# A helical minibinder against the molybdopterin synthase sulfur carrier subunit

The surface covered by the binder ran across exposed strands and neighbouring loops of the bacterial molybdopterin synthase sulfur carrier subunit. It combined a patch of phenylalanines with charged and polar edges and part of the C-terminal tail. The binder, 78 residues long, met it with its second, third and fourth helices. All structures and binding effects here are model predictions, and experiments might show something different.

Target sequence: MRVRYFAWLRSRLNRAEEAVAPPPGVTTLNGLIDYLATLSPGHAAVFEDRSVIRAAINQVFADLDASFAPGDEVAFFPPVTGG

Starting binder: PSVMEVIRKYVRLLYELAKAQDPELARAVLRYARSAKNEREAEIVLGMIFGMLGDELGDPEVPRLYREAMRELRRAKQ

The predicted pose of the binder on its target:
């Protein structure tokens, strides 16, 4: 699956996107964030406070409790006014 | 104007700005905008669109429109 990063997430991770293969059983955006946070200190830092992270699945706004499917594209944004 | 009227105004302006430069990006603006189910989500999605266009267009109109939108949203919420 593909993960995209925008704004300061993109800058801080020094990448616009990456292909990832989360473990079986990782099906929600919260679970995906847990997995992504293990990939590097940079990933852990950007996902430290997920309450300020906004997400979309296939360009559709999604709450972090939402489930994604294999092959989906997930995008993460900071809030523009909050950080 | 109401918060929703301000949001719709800036979604339209951002769509037209993107369409002139990158039609695929303009289609993404519409998909994000259509995904919002209420005012709270619409405001979040507007911020997402600004972030996406800021990264993908590099057009100084994007930060200018952002400042105007934030000012109008504050006024609409008073």
């Amino acid at each position: 699956m593909r993960v995209r990063y925008f704004a300061w997430l993109r800058s801080r991770l020094n990448r616009a996107e990456e292909a990832v293969a989360p473990p079986p059983g990782v099906t929600t955006l919260n679970g995906l964030i847990d997995y992504l946070a293990t990939l590097s200190p940079g990933h852990a830092a950007v996902f430290e406070d997920r309450s300020v992270i906004r997400a979309a699945i296939n360009q559709v706004f999604a709450d972090l409790d939402a489930s994604f499917a294999p092959g989906d594209e997930v995008a993460f944004f900071p809030p523009v006014t909050g950080g | 104007p109401s918060v929703m009227e301000v949001i719709r105004k800036y979604v339209r302006l951002l769509y037209e700005l993107a369409k002139a430069q990158d039609p695929e990006l303009a289609r993404a603006v519409l998909r994000y905008a259509r995904s919002a189910k209420n005012e709270r989500e619409a405001e979040i999605v507007l911020g997402m669109i600004f972030g996406m266009l800021g990264d993908e267009l590099g057009d100084p109109e994007v930060p200018r429109l952002y400042r105007e939108a934030m000012r109008e949203l504050r006024r609409a919420k008073q």

Each mutant was built on the best design so far and compared with it. Mutations always refer to the binder.

## The Gln59 loop and the aromatic patch

Arg31Glu changed a helix 2 residue that lay against target Gln59 and hydrogen-bonded to both it and the backbone of Asn58. Predicted binding was greatly reduced, and the model could no longer place the binder with confidence. Glutamate is shorter and cannot donate hydrogen bonds as arginine does, which probably left this loop without a partner.

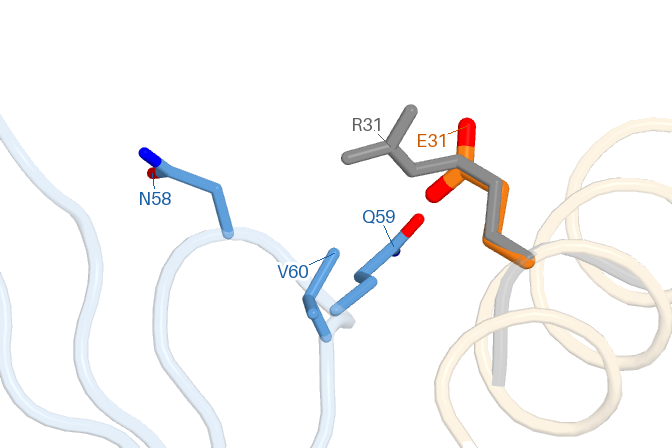
Arg31Glu laid onto the earlier pose near target Asn58, Gln59 and Val60, with the old side chain gray, the new one orange and target residues blue. Here and below, any dashes link polar atoms that lie close in one sampled model; the discussion ignores those that don't recur across predictions.

Met52Arg replaced a helix 3 methionine that rested on target Phe6. The mutant ranked far worse and had no dependable docked position. A charged group was likely a poor substitute at this nonpolar contact, especially with target Arg4 nearby.

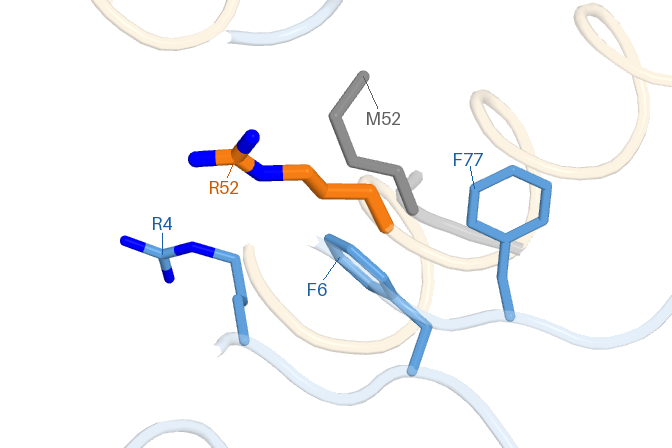
Met52Arg with target Arg4, Phe6 and Phe77.

Glu41Tyr + Met48Gln + Tyr66Trp altered three contacts together. Glu41 had touched target Phe61; Met48 had sat among target Arg54, Ala55, Phe61 and Phe77; and Tyr66, on helix 4, had leaned on target Val80 and hydrogen-bonded to its backbone. The predicted effect was strongly negative, leaving the arrangement of the complex uncertain. Added polarity at 48 or the missing hydroxyl at 66 could have mattered, but this mutant could not separate the causes.

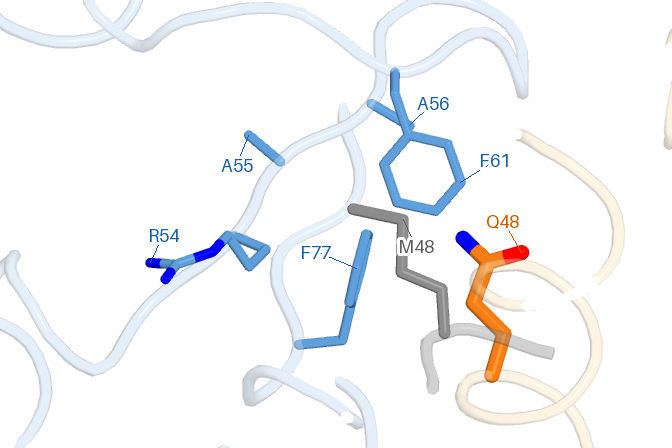
Met48Gln with target Arg54, Ala55, Ala56, Phe61 and Phe77.

## The basic edge and the middle of helix 3

Glu41Asp + Glu56Asp + Met70Thr shortened three side chains. Glu41 had met target Phe61, Glu56 had formed salt bridges with target Arg4 and Arg10, and Met70 had only grazed target Thr81. This combination came out far behind in the prediction, without a reliable binding mode. Both acids kept their charge, so lost reach was a plausible cause, though no single mutation could be blamed.

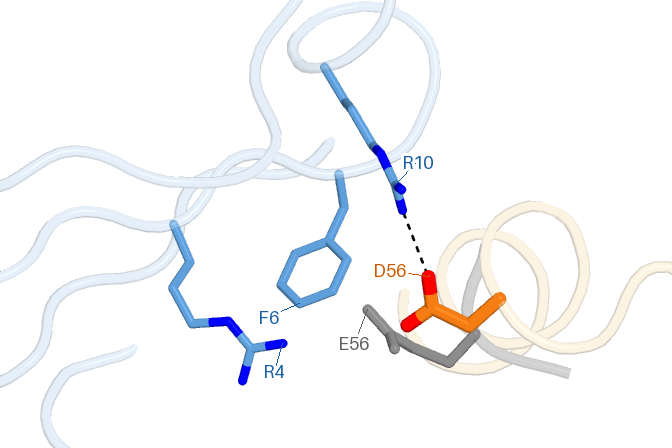
Glu56Asp with target Arg4, Phe6 and Arg10.

Ile44Leu + Met52Ile + Asp55Glu made three conservative exchanges along helix 3. Ile44 had contacted target Arg54 and Phe61, Met52 had covered target Phe6, and Asp55 had lain against target Phe6 and Arg10 while hydrogen-bonding to the backbone of Ala7. Together they were predicted to be very damaging, and the docking became uncertain. Each kept its chemical class, suggesting that branching or length mattered at one or more of these sites.

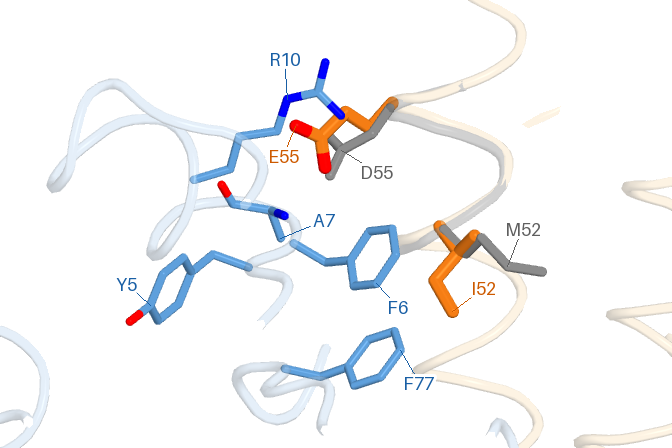
Asp55Glu and Met52Ile laid onto the earlier pose near target Phe6, Ala7, Arg10 and Phe77.

Met48Arg changed only the methionine nestled among target Arg54, Ala55, Phe61 and Phe77. Predicted binding fell sharply, and no convincing complex emerged. Arginine would have brought a strongly polar group into a largely hydrophobic site, beside the positive charge of target Arg54.

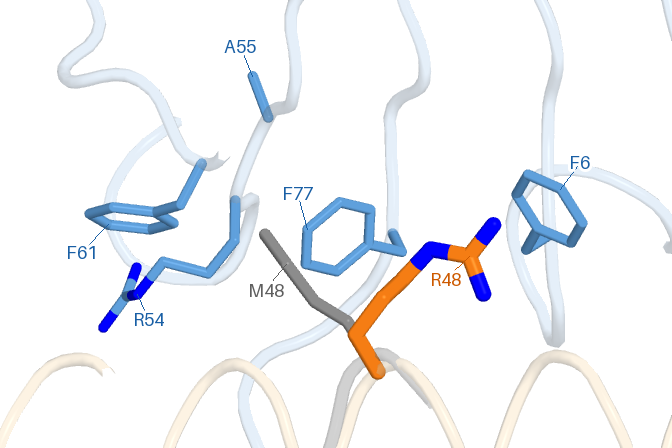
Met48Arg with target Phe6, Arg54, Ala55, Phe61 and Phe77.

Glu56Arg reversed the charge of the residue paired with target Arg4 and Arg10. It ranked far below the best design so far, with the binder's position unresolved. The simplest reading was that attraction to those arginines had turned into repulsion.

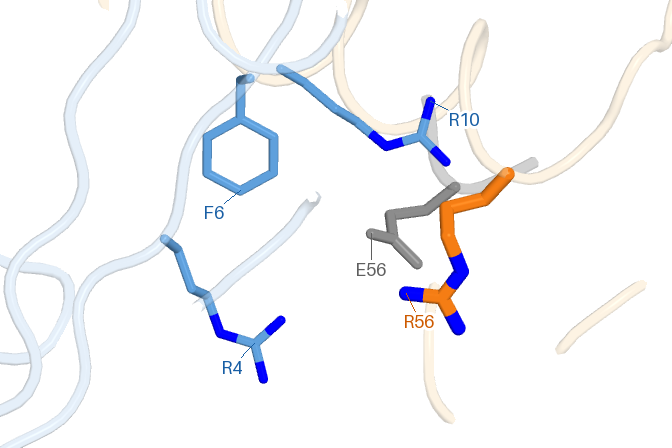
Glu56Arg with target Arg4, Phe6 and Arg10.

Met48Gln, now on its own, put a neutral amide where methionine had met target Arg54, Ala55, Phe61 and Phe77. The predicted effect was heavily negative, and the model settled on no trustworthy placement. This mutation alone could therefore have accounted for the earlier triple mutant's result. Since glutamine is close to methionine in size and uncharged, the site appeared to need a nonpolar side chain.

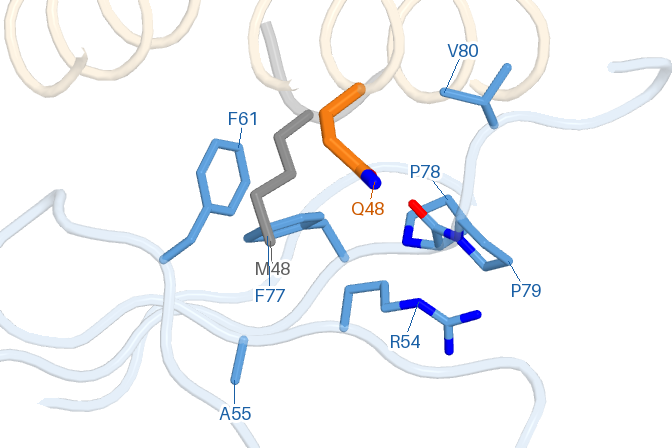
Met48Gln with target Arg54, Ala55, Phe61, Phe77 and Val80.

## Around Phe61 and the loop before it

Tyr32Asn exchanged a helix 2 ring that had lain against target Ala56, Gln59 and Phe77 for a small amide. The mutant came out well behind in the prediction and could not be docked reliably. Asparagine probably offered too little nonpolar surface, and it also tends to be unfavourable within a helix.

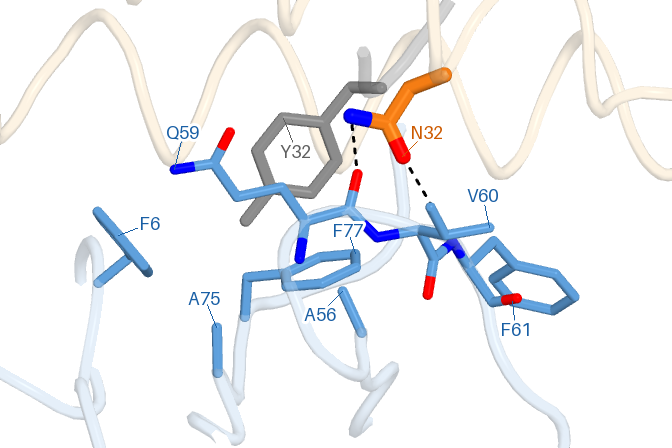
Tyr32Asn with target Ala56, Gln59, Phe61 and Phe77.

Glu41Gln removed the charge from a side chain that touched target Phe61, while keeping its length. Predicted binding was improved, and this became the best design so far. Gln41 still rested on Phe61, and its binder neighbour Arg40 gained a salt bridge with target Asp63. A neutral amide may have sat more comfortably by the ring, and removing the adjacent acid may have freed Arg40 to pair with the target.

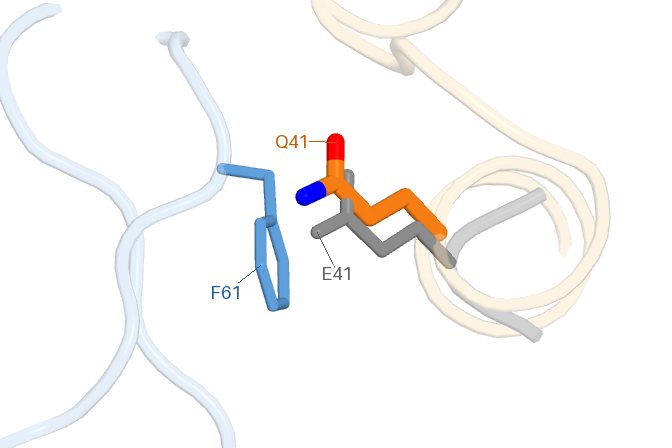
Glu41Gln with target Phe61.

Gln41Arg then placed a longer, positive side chain at the same contact with target Phe61. It ranked much worse, and confidence in the complex was lost, so Gln41 stayed. With glutamine ahead of both glutamate and arginine, the position seemed to prefer a neutral residue of moderate size.

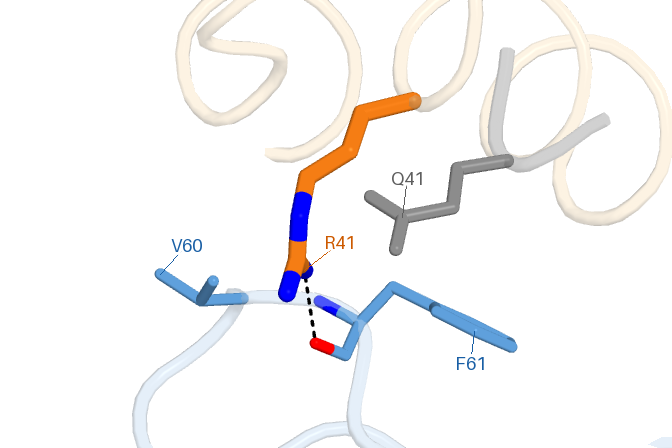
Gln41Arg with target Val60 and Phe61.

Arg40Met replaced the arginine that had just paired with target Asp63. The change was predicted to be highly damaging and left no well-defined pose. Methionine cannot form that salt bridge, which was the likely cost, although the starting design had docked without it.

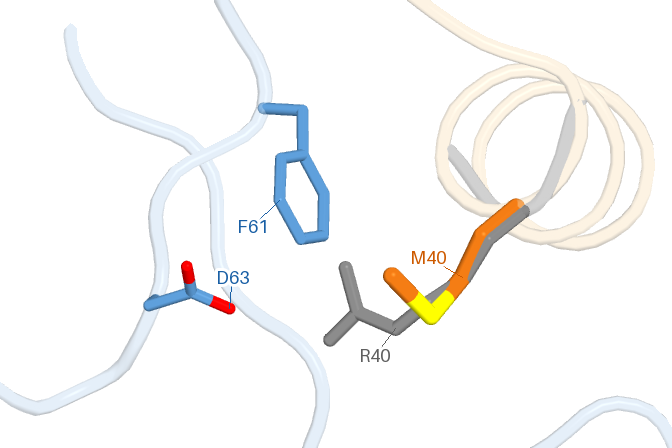
Arg40Met laid onto the earlier pose near target Phe61 and Asp63.

Val45Leu enlarged a residue that, in the best design so far, only brushed target Phe61. Predicted binding dropped steeply, and the binder's placement became doubtful. So light a contact did not explain the size of the effect; leucine may have crowded the interface or the binder's own helices.

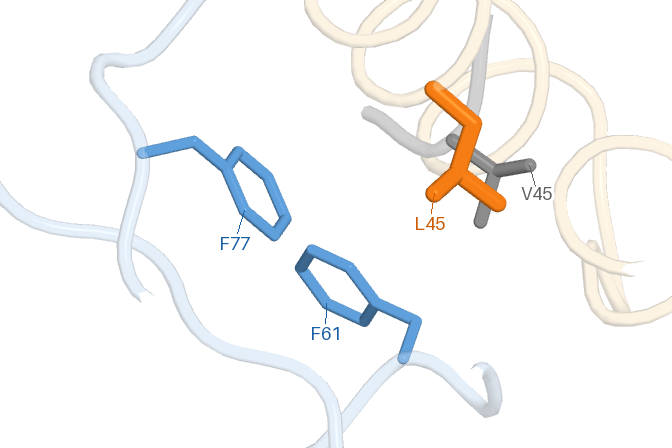
Val45Leu with target Phe61 and Phe77.

Arg31Leu put a hydrophobic residue where arginine lay along target Gln59 and hydrogen-bonded to the backbone of Asn58. This mutant ranked far worse, with no credible docking. Neither leucine nor glutamate can donate a side-chain hydrogen bond, so both results pointed to a need for a long donor here.

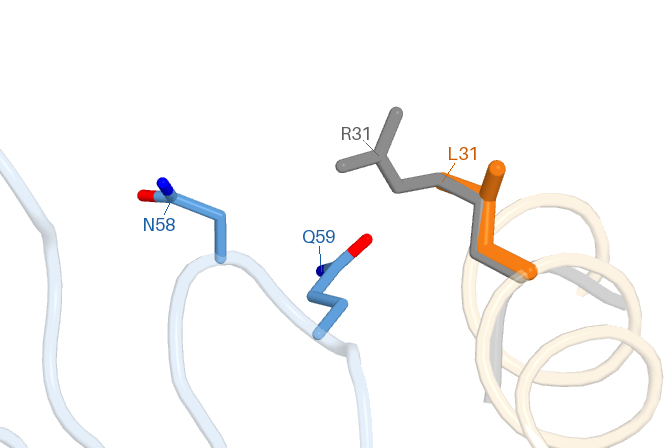
Arg31Leu laid onto the earlier pose near target Asn58 and Gln59.

Ser35Asn changed a small helix 2 residue that sat against target Val60 and hydrogen-bonded to the backbone of Phe61. The predicted effect was large and negative, and the bound arrangement was unclear. Asparagine can also hydrogen-bond, but it was probably too bulky for such a close approach to the target's main chain.

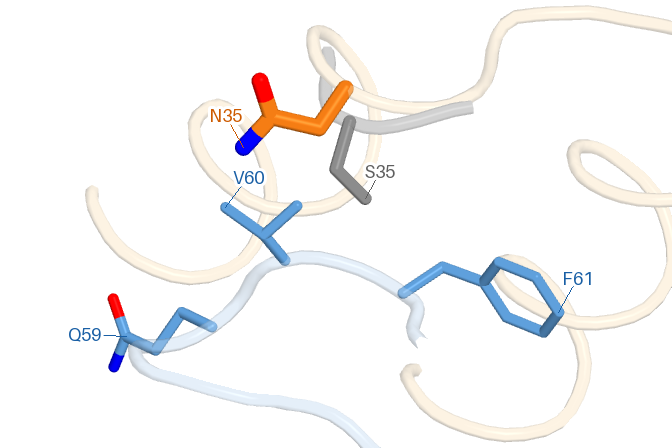
Ser35Asn laid onto the earlier pose near target Gln59, Val60 and Phe61.

Val11Met + Tyr32Leu + Pro63Lys combined one interface mutation with two elsewhere. Tyr32 had contacted target Ala56, Gln59 and Phe77, whereas binder Val11 and Pro63 had no consistent contact with the target. The mutant came out ahead in the prediction, and all three mutations were carried forward alongside Gln41. Leu32 lay against target Gln59 and made a main-chain hydrogen bond with it, while binder Ala28 now reached Gln59 and Ser35 rested on target Phe61. Met11 and Lys63 stayed clear of the target. Leucine, smaller than tyrosine but nonpolar unlike asparagine, may have let helix 2 settle closer, though the other mutations could have contributed through the binder's fold.

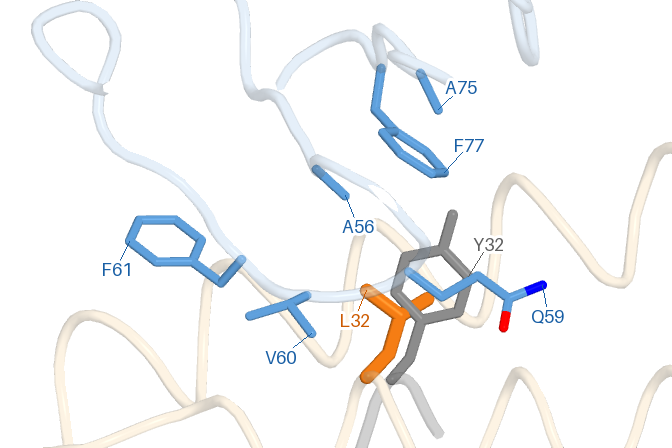
Tyr32Leu with target Ala56, Gln59, Phe61 and Phe77.

## Between Phe6 and the C-terminal tail

Asp55Trp introduced a large ring where aspartate had touched target Phe6 and Arg10 and hydrogen-bonded to the backbone of Ala7. Predicted binding was severely reduced. Trp55 made no lasting contact with the target, so the old interactions were lost with nothing in their place. A short acid seemed better suited to a site beside a backbone amide and an arginine.

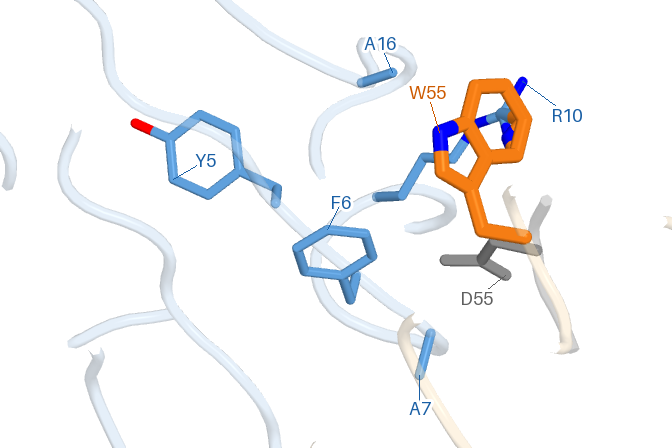
Asp55Trp with target Phe6, Ala7 and Arg10.

Gly51Trp put the same ring one helical turn earlier, where glycine had made only glancing contact with target Phe6. It was predicted to be highly advantageous and was kept. Trp51 fitted against target Ala7, Phe77, Pro78 and Val80 and hydrogen-bonded to the backbone of Pro78. Binder Asp55 gained a salt bridge with target Arg10, while Ser35 lost its packing against target Phe61. The indole apparently filled a hydrophobic space that glycine had left empty, with its NH available to the target's main chain.

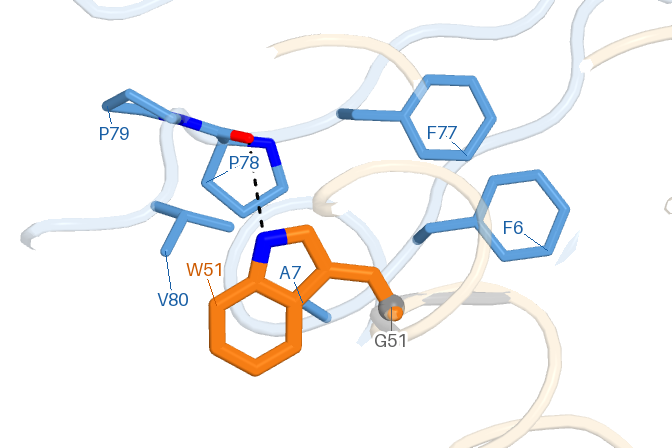
Gly51Trp with target Phe6, Ala7, Phe77, Pro78 and Val80.

## The complex and the target's preferences

The best design overall carried Val11Met + Tyr32Leu + Glu41Gln + Gly51Trp + Pro63Lys. It ranked far better than the starting design, and its interface was predicted with confidence.

Final binder: PSVMEVIRKYMRLLYELAKAQDPELARAVLRLARSAKNERQAEIVLGMIFWMLGDELGDPEVKRLYREAMRELRRAKQ

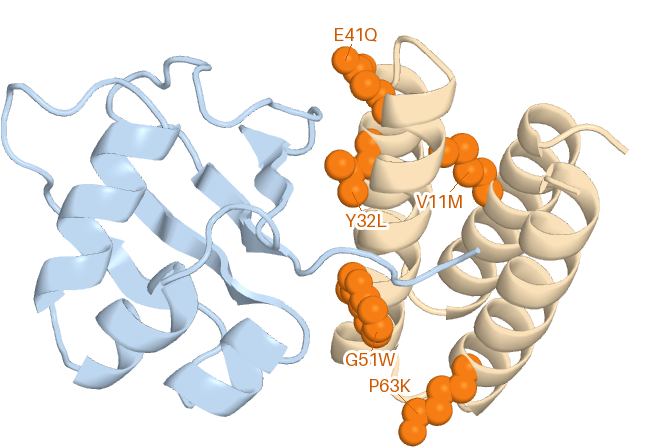
The whole final complex, with the target pale blue, the binder pale orange and side chains that differ from the start as orange spheres.

The predictions favor a hydrophobic centre on helix 3: Met48 between target Phe61 and Phe77, Met52 on target Phe6, and Trp51 reaching toward target Pro78 and Val80. Binder Ile44 and Val45 complete the cover of Phe61, while Tyr66 and Met70 meet Val80, although positions 44, 66 and 70 were never varied alone.

Around that centre, the predictions favor matched charges, with binder Asp55 and Glu56 facing target Arg10, Arg40 facing target Asp63, and a neutral Gln41 beside target Phe61. Along the target's Asn58 to Phe61 stretch, they favor a long hydrogen-bond donor at binder position 31, a nonpolar residue at 32 and a small serine at 35. They argue against polar side chains at 48, positive charge at 41, 52 or 56, and extra bulk at 35, 45 or 55. Added size was favored at 51, where the target appeared to have a hydrophobic space to fill.